# A nanobody at the helical face of a ribonuclease P protein

The starting design is a nanobody lying against a helix of ribonuclease P protein component 2 from Candidatus Bathyarchaeota. Its three binding loops (CDRs) and its framework all touch the target.

Target sequence: MCGAWDPRCQGRSRLLKRVKRRYIALVIDSGFVFTERELLDAVWAAITRLYGEYGASQTGLAPISFDEANKAAIIRTSLVTLQLVRASIASITRIAGKDAAVHVTAISGTIKSLREKSVKTSQGHQKKA

Starting nanobody: QWQLVESGGGLVQAGGSLRLSCTASGFTSSIYSMGWYRQTAGNEREWVAFIFSGDETLYADSVKGRFTISRDNAKNTVYLQMNSLKPEDTAVYYCATPVLRGGPYELYWGQGTPVTVSS

Structure prediction before any mutation:
């Protein structure tokens, strides 16, 4: 066991860089209700189709929140795979075998900043209505 | 408890066919997605095919036209029909499904079934 005071453990910690993460806010356009698992399957499928399992495994794809009623979600991915995940999401045409589209509404390094960006985007959208 | 059990592997001559099976149990949802992966000696595992909860399918370029993934929901079983087998298809074949366990969305693996294609 390595304690924080051990110089060898300090050296190992410095060599193991933490993966930087990004949070992606999503809004889904569908005529049906779907689950968090079905959304994640669709995202995983799109990544696998475009970039293979290796690409998918590198993303660190994780759910953060899921709002079934409003068809909205927040997911997390690694910074280095952000562009790959964005391109994959844009290619989605189905969730659970039914027609759907997934829209990225905001991206941020923190959930707090993501919510601020999402509110700003929603206010801009509301102005056109 | 989730369990994935592969079967159907074996020895086959080049040009021959095999059908692999993956039987799932312990999943709480009646809808699941499943992938087939393979690992050759000295290499990382490679994705082969995937079937989704809506029965959409995807294939790696190396197997398109030769392999077919399908599902029998009544048996909780996913199949990989492998036709026109080549020596390069020799590998241990695994089924796997993405799962959530409080961390990233990641694969839960079966134990694997070996396939040998002799020339």
């Amino acid at each position: 066991m390595c304690g924080a005071w051990d110089p060898r453990c300090q050296g190992r910690s410095r060599l193991l860089k933490r993966v930087k993460r990004r949070y992606i806010a999503l809004v889904i356009d569908s005529g049906f209700v779907f689950t968090e698992r079905e959304l994640l399957d669709a995202v995983w499928a799109a990544i696998t189709r475009l970039y293979g399992e290796y690409g998918a495994s590198q993303t660190g794809l994780a759910p953060i929140s899921f709002d079934e009623a409003n068809k909205a979600a927040i997911i997390r991915t690694s910074l280095v795979t952000l562009q790959l995940v964005r391109a994959s999401i844009a290619s989605i045409t189905r969730i659970a075998g039914k027609d759907a589209a997934v829209h990225v509404t905001a991206i941020s390094g923190t959930i707090k900043s993501l919510r601020e960006k999402s509110v700003k985007t929603s206010q801009g959208h509301q102005k056109k209505a | 408890q989730w369990q994935l059990v592969e079967s159907g592997g074996g020895l086959v001559q080049a040009g021959g066919s095999l059908r692999l099976s993956c039987t799932a149990s312990g999943f709480t949802s009646s809808i699941y997605s499943m992938g087939w992966y393979r690992q050759t000696a000295g290499n990382e595992r490679e994705w082969v095919a995937f079937i989704f909860s809506g029965d959409e399918t995807l294939y790696a370029d190396s197997v398109k036209g030769r392999f077919t993934i399908s599902r029998d929901n009544a048996k909780n079983t996913v199949y990989l029909q492998m036709n026109s087998l080549k020596p390069e298809d020799t590998a241990v074949y695994y089924c796997a499904t993405p799962v959530l366990r409080g961390g990233p969305y990641e694969l839960y693996w079966g134990q694997g079934t070996p396939v040998t294609v002799s020339s």

Numbering is sequential along each chain and follows no antibody scheme. The binder's Ser33 and Tyr105 hydrogen-bond to target Asp41, while its Phe50, Pro98, Tyr105 and Leu107 gather around target Trp44.

Each trial mutates the template, meaning the best design so far. Every structure, gain and loss here is a computational estimate, not a measurement.

## CDR3 and the edges of the interface

Problem: Trial 1 puts valine in place of Ile31, which has no steady target contact, and alanine in place of Gly103, which grazes target Ala62 and Pro63. Is binding lost?

Solution: Yes, predicted binding declines, and the pose becomes uncertain. CDR3 may need glycine's flexibility, but neither mutation is tested alone.

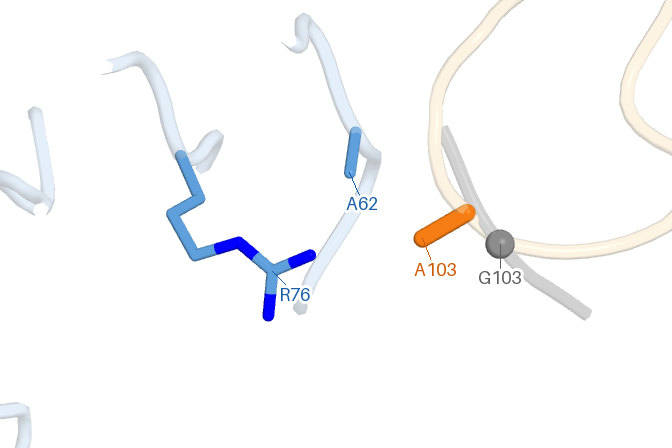
Alanine in place of Gly103 near target Ala62 and Arg76, with the old residue gray, the new one orange and the target's residues blue. Dashes in these pictures mark polar contacts in a single prediction; some don't hold up in repeat predictions, and the text doesn't count them.

Problem: Trial 2 puts histidine in place of Glu106, which lacks a steady target partner. What's the verdict?

Solution: Unfavourable, with much weaker predicted binding and no reliable pose. The contacts do not explain this loss.

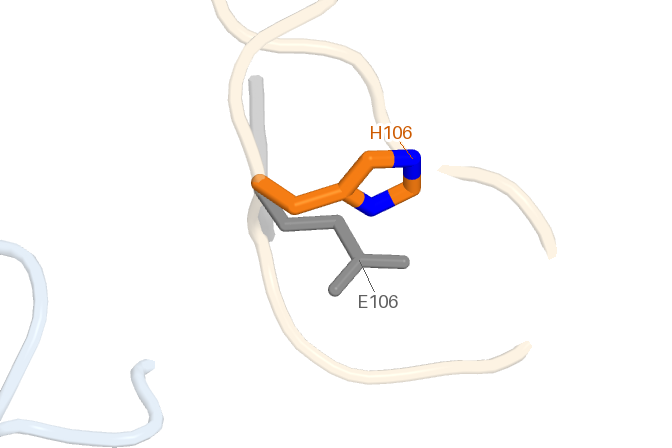
Histidine in place of Glu106, with no target residue close enough to draw.

## The loops along the target helix

Problem: Trial 3 puts glutamate in place of Leu58, which rests against target Arg49, and arginine in place of Tyr105. The tyrosine hydrogen-bonds to target Arg37 and Asp41, touches Leu40 and Trp44, and pairs backbones with Leu61. Is this variant worse at binding than the template?

Solution: Yes, it is predicted to be far worse, and its placement is unclear. Arginine probably fits poorly in an aromatic ring's space beside positive Arg37, though Glu58 may contribute.

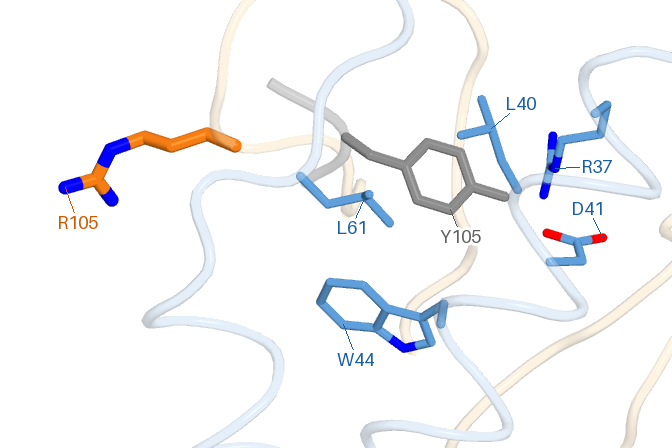
Arginine in place of Tyr105, overlaid on the template's pose, with target Arg37, Leu40, Asp41, Trp44 and Leu61.

Problem: Trial 4 puts only valine in place of Leu58, the partner of target Arg49. What consequence does this have?

Solution: Modelled binding becomes weaker, with no settled pose. Valine may be too short to reach the arginine's hydrocarbon stem.

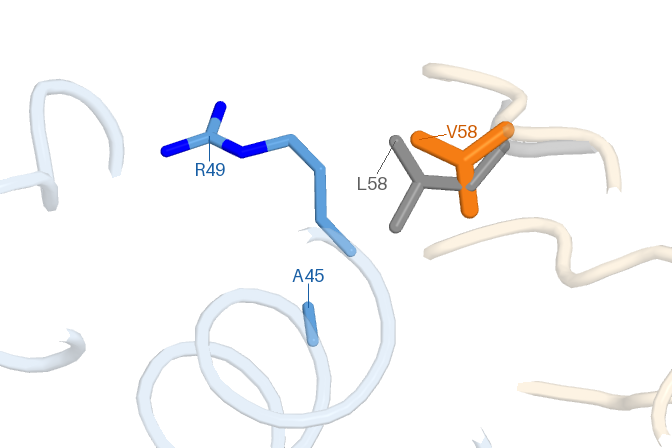
Valine in place of Leu58, overlaid on the template's pose, with target Ala45 and Arg49.

Problem: Trial 5 puts threonine in place of both Ile31, which has no steady contact, and Phe52, which covers target Ala45. Does this cost us anything?

Solution: Yes, predicted binding drops, and the pose is doubtful. Either mutation could be responsible.

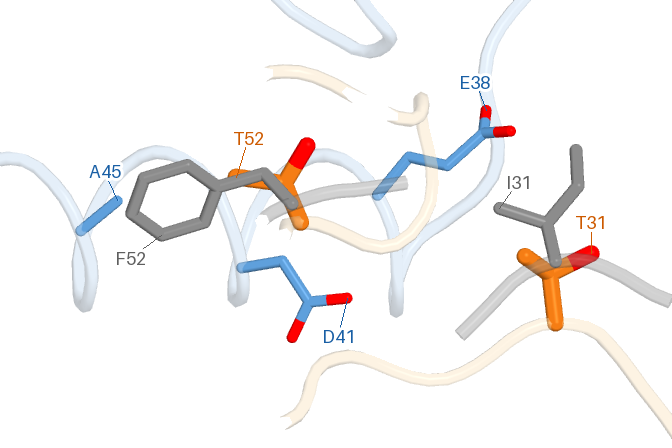
Threonine in place of Phe52 and Ile31, with target Glu38, Asp41 and Ala45.

Problem: Trial 6 puts phenylalanine in place of Ser33 and proline in place of Tyr105, replacing two hydrogen-bond partners of target Asp41. We need a binder at least as good as the template. Does this one clear that bar?

Solution: No, it is predicted to fall far short and cannot be placed reliably. Neither new side chain can hydrogen-bond to the aspartate, and proline may also disturb the backbone pairing with target Leu61.

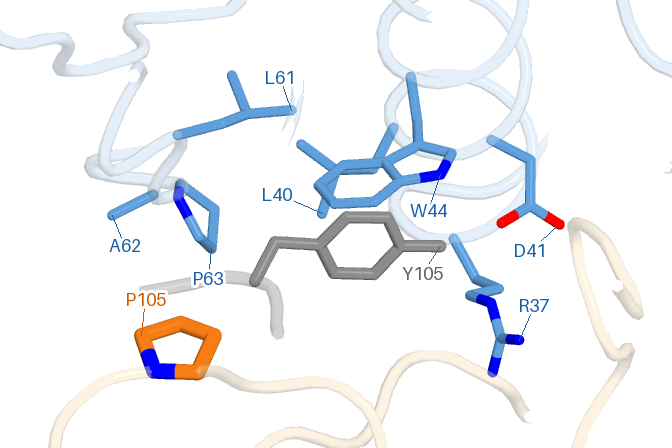
Proline in place of Tyr105, overlaid on the template's pose, with target residues including Asp41, Trp44 and Leu61.

Problem: Trial 7 puts arginine in place of both Glu56, which brushes target Arg49, and Tyr105, which bridges target Arg37 and Asp41. Is binding lost?

Solution: Yes, computed binding declines sharply, leaving no convincing pose. Losing the tyrosine is the likelier cause, given its extensive contacts.

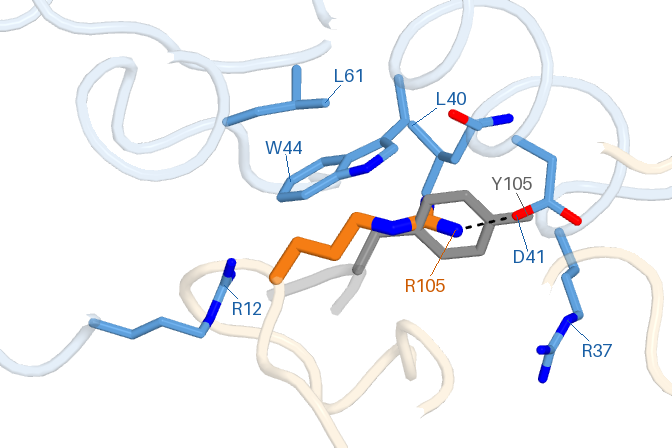
Arginine in place of Tyr105, with target residues including Arg37, Asp41 and Trp44.

Problem: Trial 8 puts glycine in place of Phe52, over target Ala45, and asparagine in place of Leu107, against target Trp44 and Glu53. What's the verdict?

Solution: Favourable: predicted binding improves greatly, and this becomes the template. Gly52 has no steady contact, Asn107 keeps Trp44 but leaves Glu53, and binder Ser33 now nestles against target Asp41. A polar amide may suit the area near charged Glu53 better than leucine, though the two mutations' effects are not separated.

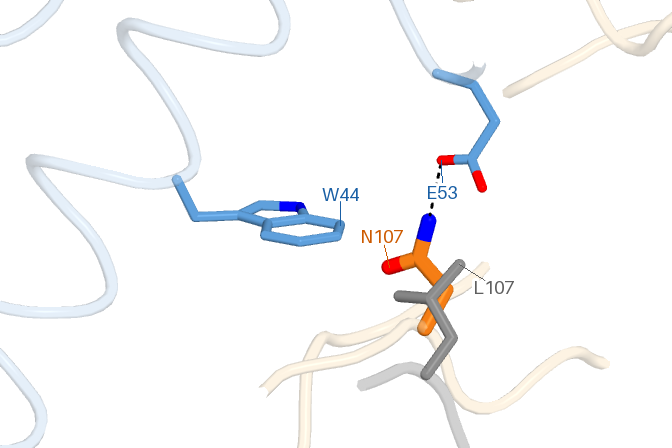
Asparagine in place of Leu107, with target Trp44 and Glu53.

## The target loop at Gly60

Problem: Trial 9 puts valine in place of Pro104, which leans on target Gly60. Is this variant worse at binding than the template?

Solution: No, it is predicted to be better, and valine is carried forward. It touches the same glycine, so the contacts offer no clear explanation. A less constrained backbone might help neighbouring binder Tyr105 settle.

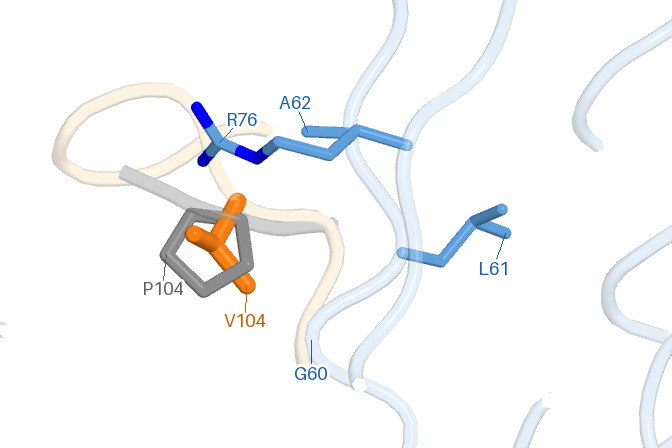
Valine in place of Pro104, with target Gly60, Leu61, Ala62 and Arg76.

## Around target Arg37, Asp41 and Trp44

Problem: Trial 10 puts arginine in place of Tyr32, now resting on target Arg37, and phenylalanine in place of Gly52, which has no steady partner. What does this do to binding?

Solution: Predicted binding becomes stronger, and both mutations join the template. Phe52 covers target Asp41, Ala42 and Ala45, binder Glu56 gains target Arg94, and binder Leu58 loses target Arg49. Arg32 sits near the like-charged Arg37, so the restored ring may be outweighing some repulsion.

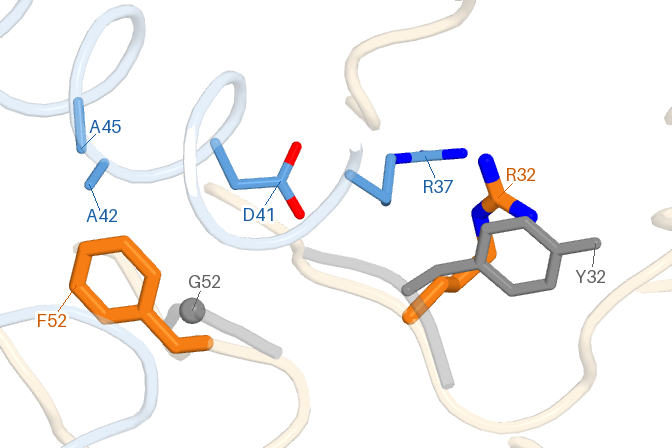
Phenylalanine in place of Gly52 and arginine in place of Tyr32, with target Arg37, Asp41, Ala42 and Ala45.

Problem: Trial 11 puts arginine in place of both Ser33 and Tyr105, each hydrogen-bonded to target Asp41. Does this cost us anything?

Solution: Yes, much of the predicted binding is lost, and the pose is unresolved. Despite their attraction to aspartate, long arginines probably cannot reproduce the original fit.

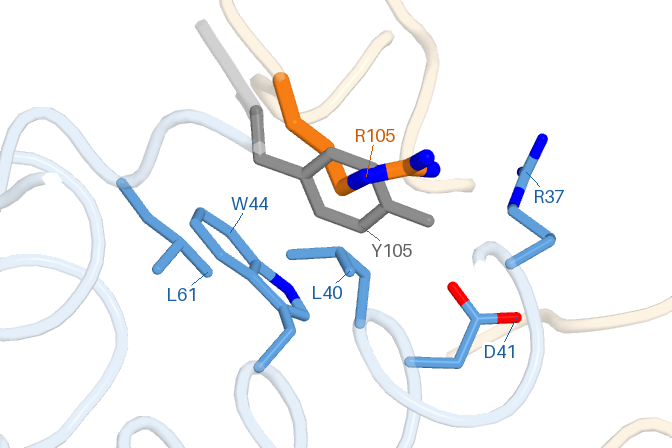
Arginine in place of Tyr105, overlaid on the template's pose, with target residues including Arg37, Asp41 and Trp44.

Problem: Trial 12 puts histidine in place of Phe50, now against target Ala45, and glutamate in place of Pro98, which touches target Trp44 and hydrogen-bonds through its backbone to Arg37. Does this variant at least match the template?

Solution: No, it falls far short in the prediction, with no dependable pose. Both mutations bring polar groups to nonpolar contacts, which plausibly spoils the packing.

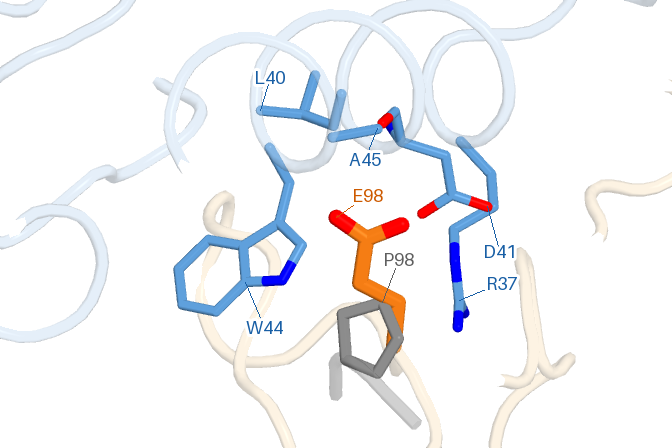
Glutamate in place of Pro98, overlaid on the template's pose, with target residues including Arg37, Asp41 and Trp44.

Problem: Trial 13 puts arginine in place of Glu106, which now skims target Trp44, and leucine in place of Asn107, which sits against that ring. Is binding lost?

Solution: Yes, predicted binding declines steeply. Arg106 still only skims Trp44, while Leu107 touches it and regains target Glu53, so an added contact is no guarantee of improvement. Trials 2 and 8 suggest that either mutation could be harmful.

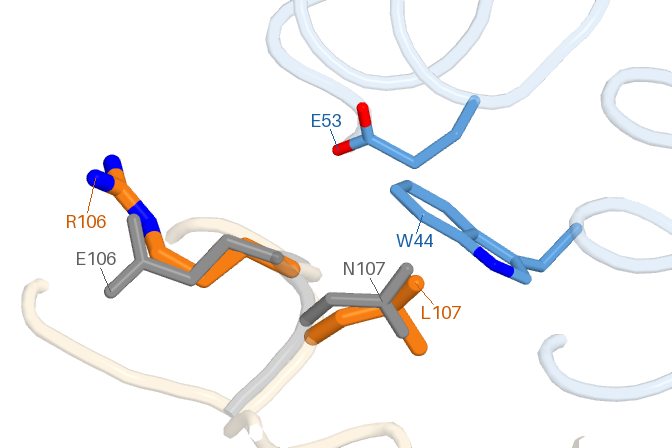
Leucine in place of Asn107 and arginine in place of Glu106, with target Trp44 and Glu53.

Problem: Trial 14 puts arginine in place of Phe52, which spans target Asp41, Ala42 and Ala45, and methionine in place of Pro98, the partner of target Arg37 and Trp44. What's the verdict?

Solution: Unfavourable, with far weaker computed binding and an uncertain placement. Proline may hold CDR3 in shape, and the two alanines offer little to a charged side chain.

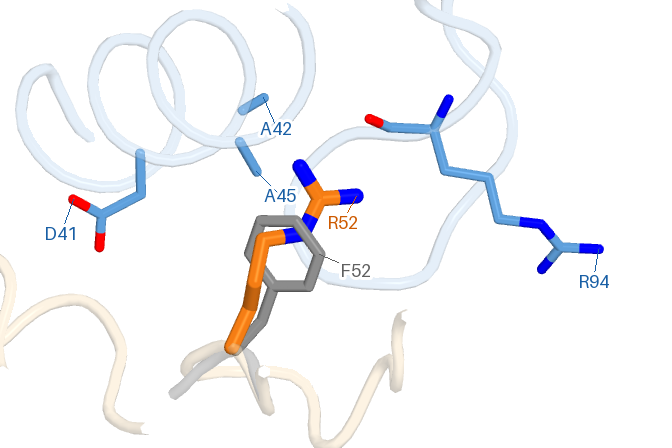
Arginine in place of Phe52, overlaid on the template's pose, with target Asp41, Ala42, Ala45 and Arg94.

Problem: Trial 15 puts tyrosine in place of Arg32, near target Arg37, and lysine in place of Tyr105, still bonded to target Arg37, Asp41 and Leu61. Is this variant worse at binding than the template?

Solution: Yes, it is predicted to be far worse, and no clear pose emerges. Earlier templates tolerate Tyr32, so suspicion falls mainly on losing the ring and hydroxyl at 105.

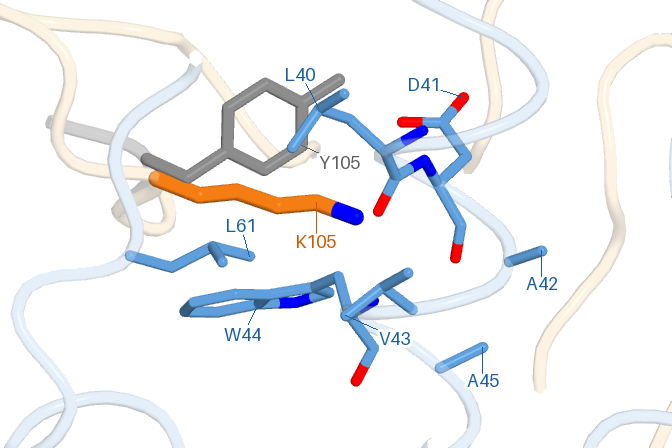
Lysine in place of Tyr105, overlaid on the template's pose, with target residues including Leu40, Asp41, Trp44 and Leu61.

## The whole interface

The best design comes from trial 10 and is predicted to bind far better than the start. It has arginine in place of Tyr32, valine in place of Pro104 and asparagine in place of Leu107.

Final nanobody: QWQLVESGGGLVQAGGSLRLSCTASGFTSSIRSMGWYRQTAGNEREWVAFIFSGDETLYADSVKGRFTISRDNAKNTVYLQMNSLKPEDTAVYYCATPVLRGGVYENYWGQGTPVTVSS

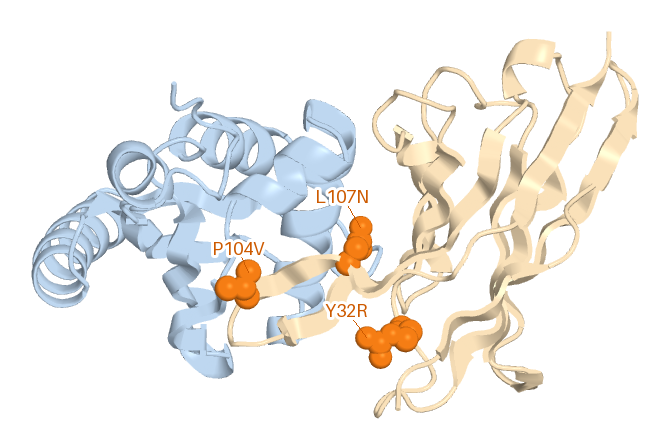
The final complex, with the target pale blue, the binder pale orange and side chains that differ from the start as orange spheres.

The predictions favour a binder that fits closely around target Arg37, Asp41 and Trp44. On the binder, that means Tyr105 for its ring and hydrogen bonds, a small hydrogen-bonding Ser33, and a rigid Pro98. Aromatic residues at 50 and 52 cover target Ala45, although glycine at 52 appears in one improved design. Framework Tyr37, Glu44, Trp47 and Trp109 extend the interface over target Thr48, Arg49, Glu53 and Tyr54.

In CDR3, the predictions prefer valine to proline at 104, support keeping Glu106 despite its scant contact, and probably favour asparagine over leucine at 107. They discourage arginine, lysine or proline at 105, bulky residues at 33 and replacements for Pro98, though all three warnings rest on paired mutations.